A phenylalanine sits on a helix of this hydrogenase maturation protease from an unclassified Candidatus Omnitrophota, among leucines and isoleucines fringed by polar residues. A helical minibinder of 67 residues was modelled against that surface. All structures and binding effects described here were computed, not measured.

Target sequence: MSEKKILFVGIGNRFKGDDGFGVVLTQRLNNYKKENLFFIQCEEVPENYLIKIVELQPDVIVFVDTIYEKDLSPGKILLLEEVNSFLSISTHAGSLKTIIEFLKLQGLNFKSYVLGVVPENVDLGEGVSPGVERAINEITHNFHHYLEKFLSDD

Starting binder: MRRLSEEEKAERRARLLASEKFVERRLRESERKAEENPDDPENSEEFRDFLLEMLAALRVMLKRLDQ

Structure prediction before any mutation:
């Protein structure tokens, strides 16, 4: 059975409240070890990981980040597929767009997603809000459903 | 560690050079547009710093390929 490589990229600052969501979630998911799953906590410097990503040759890249959307409640979980069309609502939109275009120019062939949460509090301080903590727990408990979506028919 | 053929090195070099030109173009656009559209995140000094770090990483990759 050929298995797609899935790379999770945790983005954000763990010392700015809910902005740490991407790093915290990807750290917890690292305990879900499978040979085709890869995790990078890039924090605020995803450009430092470009060589590793190119060498890995992932089939799927999931950017894990906060999403600012004023019509949605804090703690709401979003899974966005067409990353370029939704980058205006990502907290790191310009950098993600540029990284994706760079990877495509290197000849990588991958599908990308943003797995996001609407933050409640991004004030200075370590730790996520109760709403974002519940979102992290929901994602980890249902992680097999996310994997099925990433691995199916794409 | 596997050694790349000269043809493989040439192809990787071409892709890295194309990416370098791409990032340099984005940097110049950000500098040019900073006064007209300063509120666009891609026209910020922070975004230009990110692009400069990407250029540094690309140049390291190019240097290693030429060894």
């Amino acid at each position: 059975m050929s298995e797609k490589k899935i790379l999770f990229v945790g983005i954000g600052n763990r010392f700015k409240g809910d902005d740490g969501f991407g790093v915290v979630l990807t750290q917890r998911l690292n305990n879900y070890k499978k040979e085709n799953l890869f995790f990078i906590q890039c924090e605020e410097v995803p450009e430092n990981y470009l060589i590793k990503i190119v060498e890995l040759q992932p089939d799927v890249i999931v950017f894990v980040d906060t999403i600012y959307e004023k019509d949605l409640s804090p703690g709401k979980i979003l899974l966005l597929e067409e990353v370029n069309s939704f980058l205006s609502i990502s907290t790191h939109a310009g950098s993600l767009k540029t990284i994706i275009e760079f990877l495509k120019l290197q000849g990588l062939n991958f599908k990308s997603y943003v797995l996001g949460v609407v933050p409640e509090n991004v004030d200075l301080g370590e730790g996520v809000s109760p709403g974002v903590e519940r979102a992290i727990n929901e994602i980890t408990h249902n992680f097999h459903h996310y994997l099925e979506k990433f691995l199916s028919d794409d | 560690m596997r050694r790349l053929s000269e043809e493989e090195k040439a192809e990787r070099r071409a892709r890295l050079l194309a990416s370098e030109k791409f990032v340099e173009r984005r940097l110049r656009e950000s500098e040019r547009k900073a006064e007209e559209n300063p509120d666009d995140p891609e026209n910020s000094e922070e975004f230009r710093d990110f692009l400069l770090e990407m250029l540094a990483a690309l140049r390291v990759m190019l240097k290693r390929l030429d060894q």

## Mutant 1: A57->Q + L58->I

On the binder's second helix, A57 only grazed target E47, while L58 rested on that phenylalanine, target F102. The mutant scored far above the start and became the working design. I58 kept the F102 contact, Q57 reached target N48, L50 and I51, and binder E53 now met N48 too. The longer glutamine probably filled space that alanine left empty, though neither mutation was tested alone.

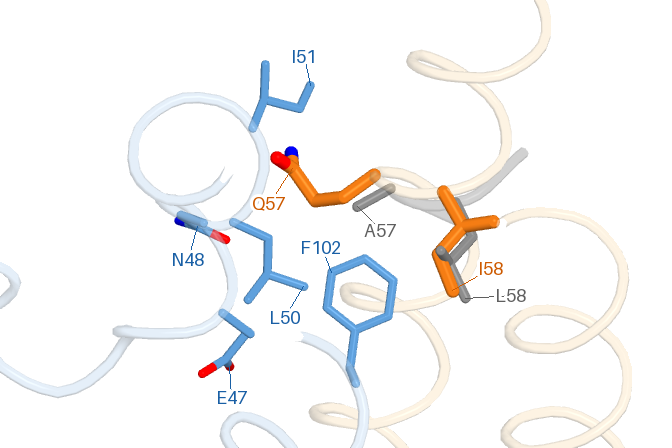
A57->Q + L58->I near target E47, N48, L50, I51 and F102, with old side chains gray, new ones orange and target residues blue. Each close-up shows one of several predicted models, with close polar atoms joined by dashes; the text goes by what most predictions agree on, which may be fewer bonds.

## Mutant 2: L51->F + M61->I

Binder L51 brushed target T98, and M61 lay against target L50, I51 and F102. The pair was predicted to be strongly deleterious. No reliable pose emerged, so contacts could not explain why; a flexible methionine may suit that hydrophobic patch better than branched isoleucine.

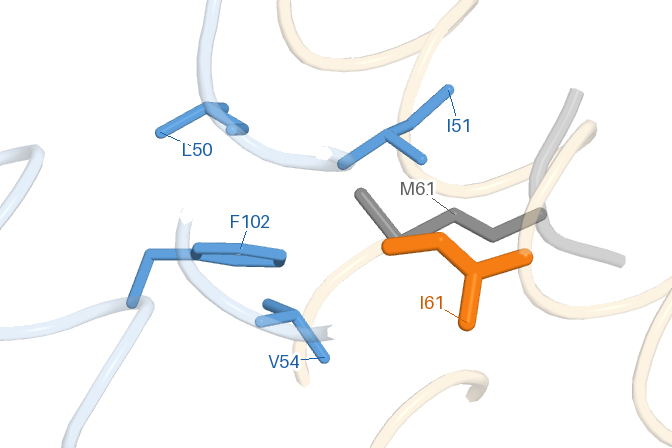
M61->I with target L50, I51, V54 and F102.

## Mutant 3: R15->N + F50->H

R15, on the binder's first helix, hydrogen-bonded to target Q106 through both backbone and side chain. Binder F50 covered target E47, S95, T98 and I99. This mutant scored far below the working design. N15 shifted to target L105, and H50 hydrogen-bonded to E47 but left T98 and I99. The new polar bonds apparently could not replace the lost contacts.

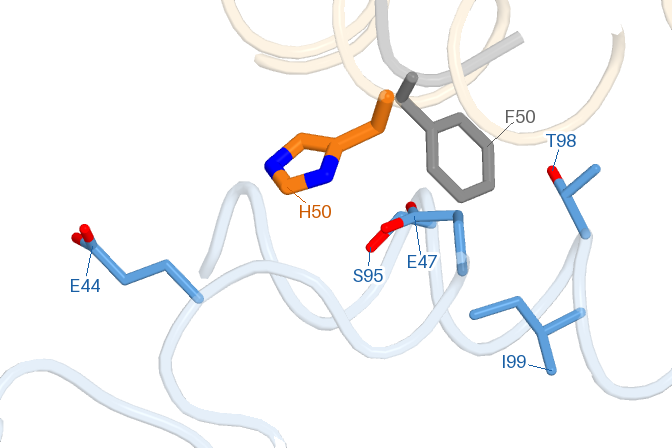
F50->H with target E44, E47, S95, T98 and I99.

## Mutant 4: R15->S + E53->N

Binder R15 held target Q106, and binder E53 lay against target E47 and N48. The change was predicted to weaken binding. N53 hydrogen-bonded to both neighbours, but S15 lost the side-chain bond to the Q106 backbone, the likelier cost.

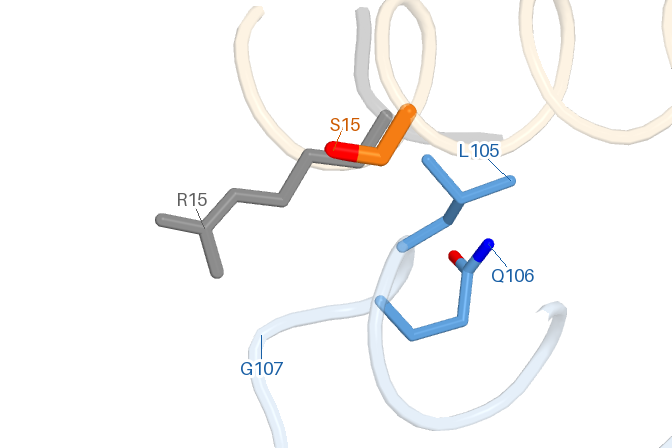
R15->S with target L105, Q106 and G107.

## Mutant 5: R26->Y + M54->Q

Binder R26 formed a hydrogen bond with target T98 and a salt bridge with E101, while binder M54 nestled among target L50, T98 and F102. The result was far inferior by the score, and its pose was uncertain. Burying a polar amide among mostly nonpolar groups may have been costly, though tyrosine also removed a positive charge.

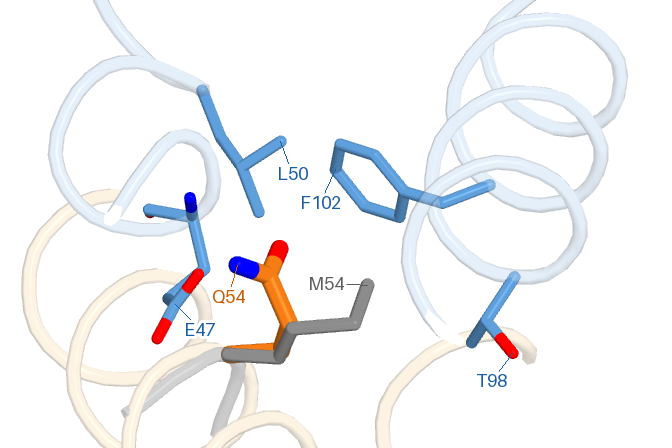
M54->Q, laid onto the earlier design's pose, with target E47, L50, T98 and F102.

## Mutant 6: L51->Y + R64->Q

Binder L51 was barely within reach of target T98, and binder R64 formed a salt bridge with target E55. The mutant scored below the working design. Y51 added no real contact, Q64 could not keep the bridge, and binder F47 left target G94. These losses perhaps outweighed new bonds from binder Q57 to the target backbone.

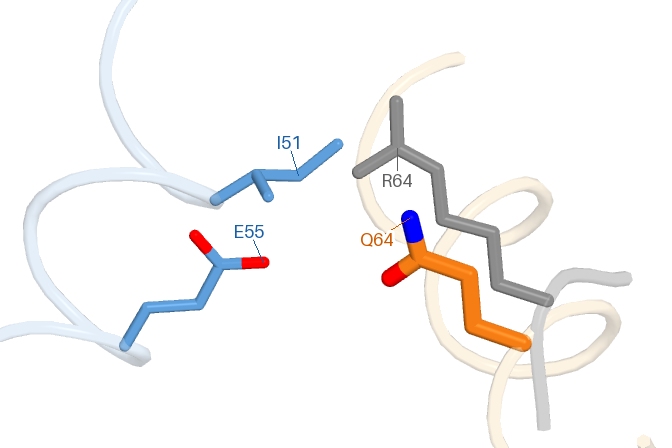
R64->Q with target I51 and E55.

## Mutant 7: R26->K + E53->N

Binder R26 engaged target T98 and E101, while binder E53 sat against target N48 and the like-charged E47. This combination was predicted to be beneficial and became the working design. K26 leaned on T98 without the salt bridge, and N53 hydrogen-bonded to E47 and N48. Replacing charge repulsion with hydrogen bonds plausibly helped, which would point to R15->S as the liability in mutant 4.

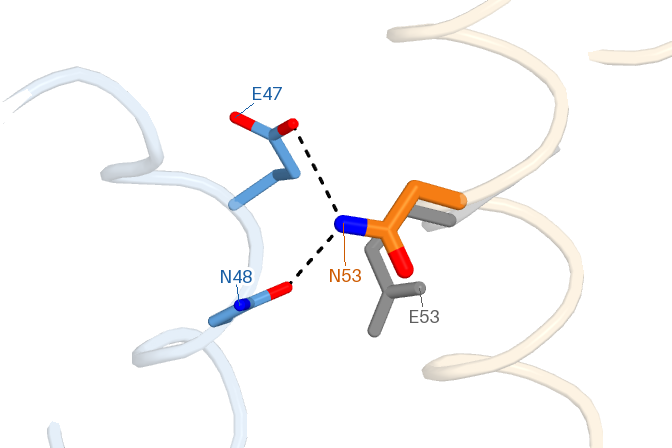
E53->N with target E47 and N48.

## Mutant 8: F22->L + Q57->A

Binder F22 touched target T98, E101 and L105, and binder Q57 now touched only target N48. The predicted effect was neutral, and the working design stayed. Both smaller residues made only glancing contact, while binder K26 gained a salt bridge to E101. Gains and losses may have cancelled, or Q57 mattered less than mutant 1 suggested.

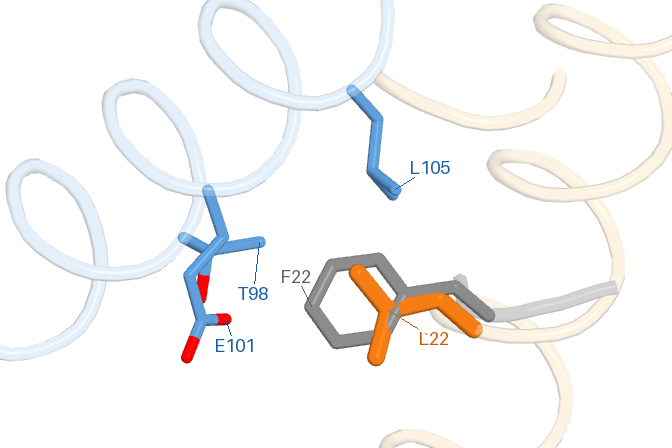
F22->L with target T98, E101 and L105.

## Mutant 9: F50->Y + N53->W

Binder F50 spanned target E47, S95, T98 and I99, and binder N53 bonded to target E47 and N48. The mutations were predicted to weaken binding greatly. Y50 retained only S95 and I99, while W53 turned to target V45, Y49 and L50. Neither still engaged E47, and the added bulk apparently did not make up for the lost hydrogen bonds.

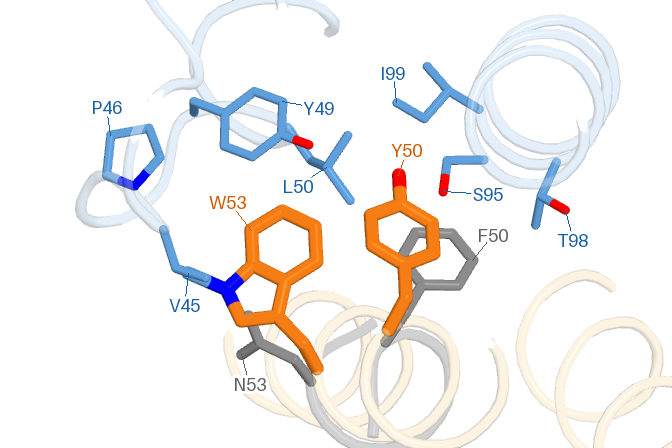
F50->Y + N53->W with target V45, P46, Y49, L50, S95, T98 and I99.

## Mutant 10: S19->G + F22->L

Binder S19 touched target F102 and hydrogen-bonded to Q106; a helical turn away, F22 lay on target T98, E101 and L105. The mutant was superior by the score and was carried forward. G19 made little contact, but L22 kept E101 and L105, binder K26 bridged to E101, and binder M54 added target E47 and I99. Smaller side chains may have let the helices settle closer, although glycine usually destabilizes a helix.

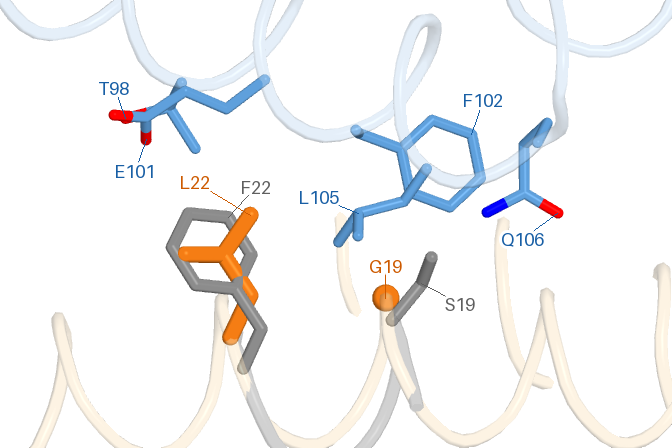
S19->G + F22->L with target T98, E101, F102, L105 and Q106.

## Mutant 11: R15->M + F50->Y

Binder R15 still gripped target Q106, and binder F50 still covered target E47, S95, T98 and I99. The pair was predicted to be deleterious. M15 could not supply arginine's side-chain hydrogen bond. Y50 bonded to the S95 backbone but again lost T98, suggesting that its hydroxyl displaced the ring.

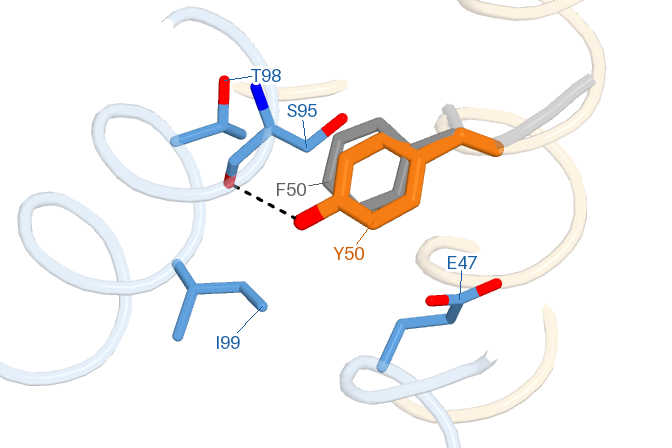
F50->Y with target E47, S95, T98 and I99.

## Mutant 12: L51->E + R64->H

Binder L51 and R64 now only skimmed target T98 and I51, respectively. The mutant scored about level with the working design and was not adopted. Neither new residue made a lasting contact, so both positions seemed peripheral in this pose.

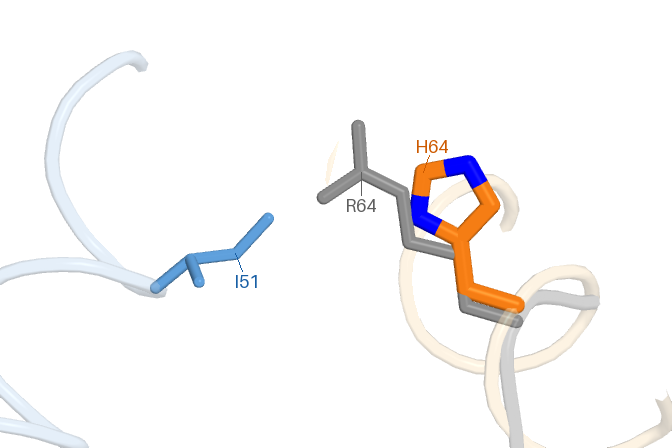
R64->H with target I51.

## Mutant 13: R15->H + G19->S

Binder R15 was bonded to target Q106, and binder G19 lay loosely beside target F102, L105 and Q106. The mutant was inferior by the score. S19 recovered its earlier contacts, but H15 made no hydrogen bond to Q106. Binder L22 also lost target L105, and binder M54 lost target I99, consistent with a looser fit.

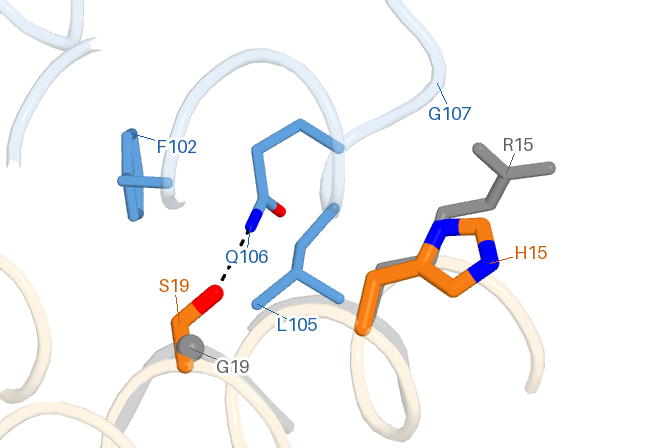
R15->H + G19->S with target F102, L105, Q106 and G107.

## Mutant 14: F47->K + M61->S

Binder F47 lay over target G94, and binder M61 reached target L50, I51 and F102. Binding was predicted to weaken. K47 found no steady partner, and S61 kept only I51. Both mutations gave up hydrophobic packing, so either could have been responsible.

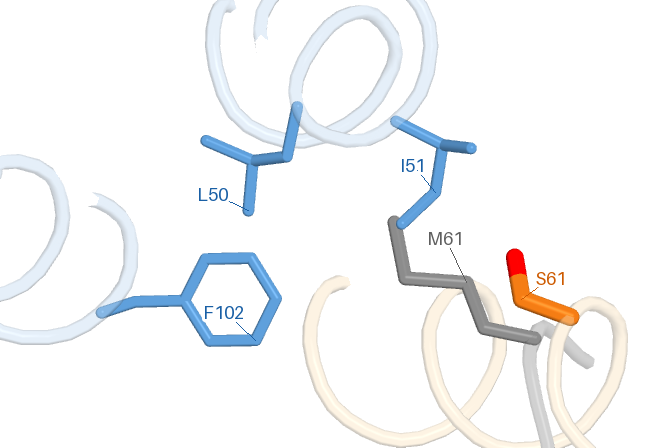
M61->S with target L50, I51 and F102.

## Mutant 15: R15->E + F50->V

Binder R15 donated a hydrogen bond to the target Q106 backbone, and the ring of binder F50 stretched from target E47 to I99. This mutant fell far below the working design in score. E15 lacked that side-chain donor, V50 reached only E47, and binder N53 lost its bond to E47. Valine was probably too short to cover the patch.

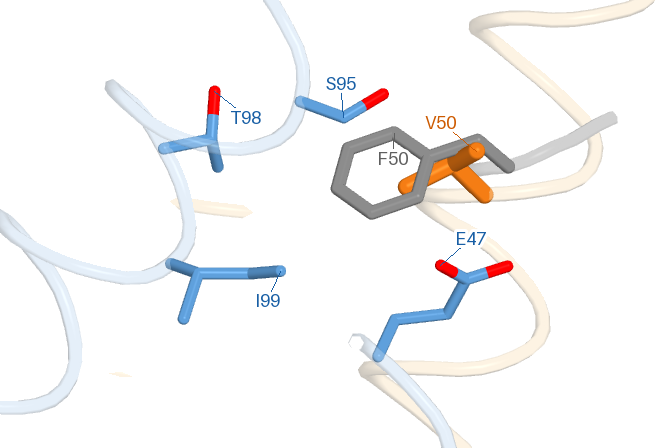
F50->V with target E47, S95, T98 and I99.

## Mutant 16: F47->E + F50->Q

These binder phenylalanines covered target G94 and the adjacent patch around S95, T98 and I99. Their replacement was predicted to be deleterious. Binder E47 made no stable contact, while Q50 hydrogen-bonded to S95 but missed T98 and I99. Polar groups again seemed poor substitutes for aromatic packing.

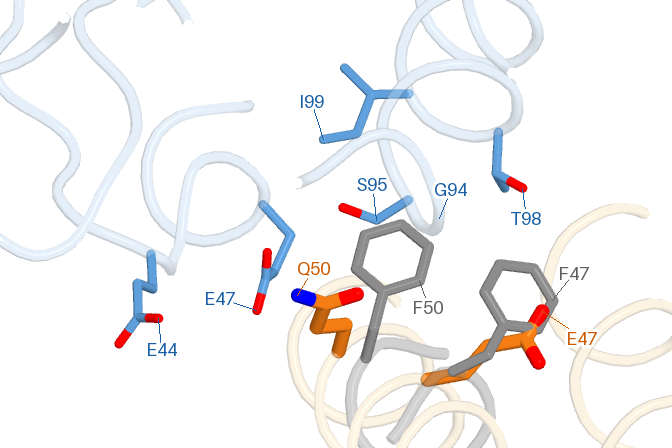
F47->E + F50->Q with target E44, E47, G94, S95, T98 and I99.

## What the target wants

Mutant 10 was the best design, scoring far above the start with a confidently predicted interface. It carried S19->G + F22->L + R26->K + E53->N + A57->Q + L58->I.

Final binder: MRRLSEEEKAERRARLLAGEKLVERKLRESERKAEENPDDPENSEEFRDFLLNMLAQIRVMLKRLDQ

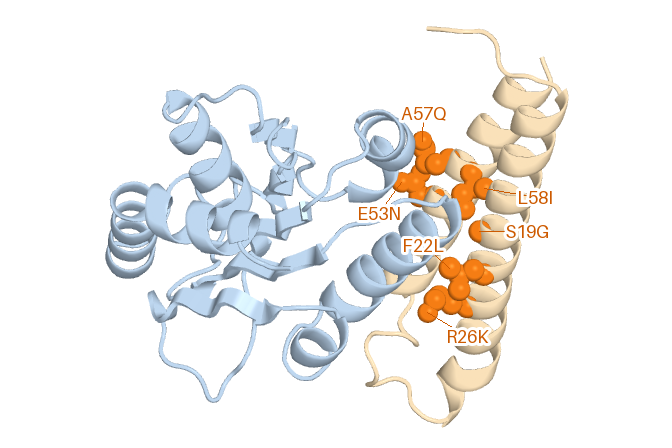
The final complex, with the target pale blue, the binder pale orange and side chains that differ from the start as orange spheres.

The predictions favor a hydrophobic core, with binder M54, I58 and M61 around target F102, F50 reaching T98 and I99, and F47 over G94. At the rim, they favor binder R15 bonding to the target Q106 backbone, a neutral amide at binder 53 facing target E47 and N48, and a positive residue at binder 26 near target E101. Smaller residues at binder 19 and 22 were favored together, while the case for binder Q57 was less clear.

The changes to avoid, by these predictions, are replacing binder R15 or F50, putting polar residues at binder 47, 54 or 61, and adding aromatic bulk at binder 51 or 53. Because every mutant carried two mutations, each preference remains an inference from pairs.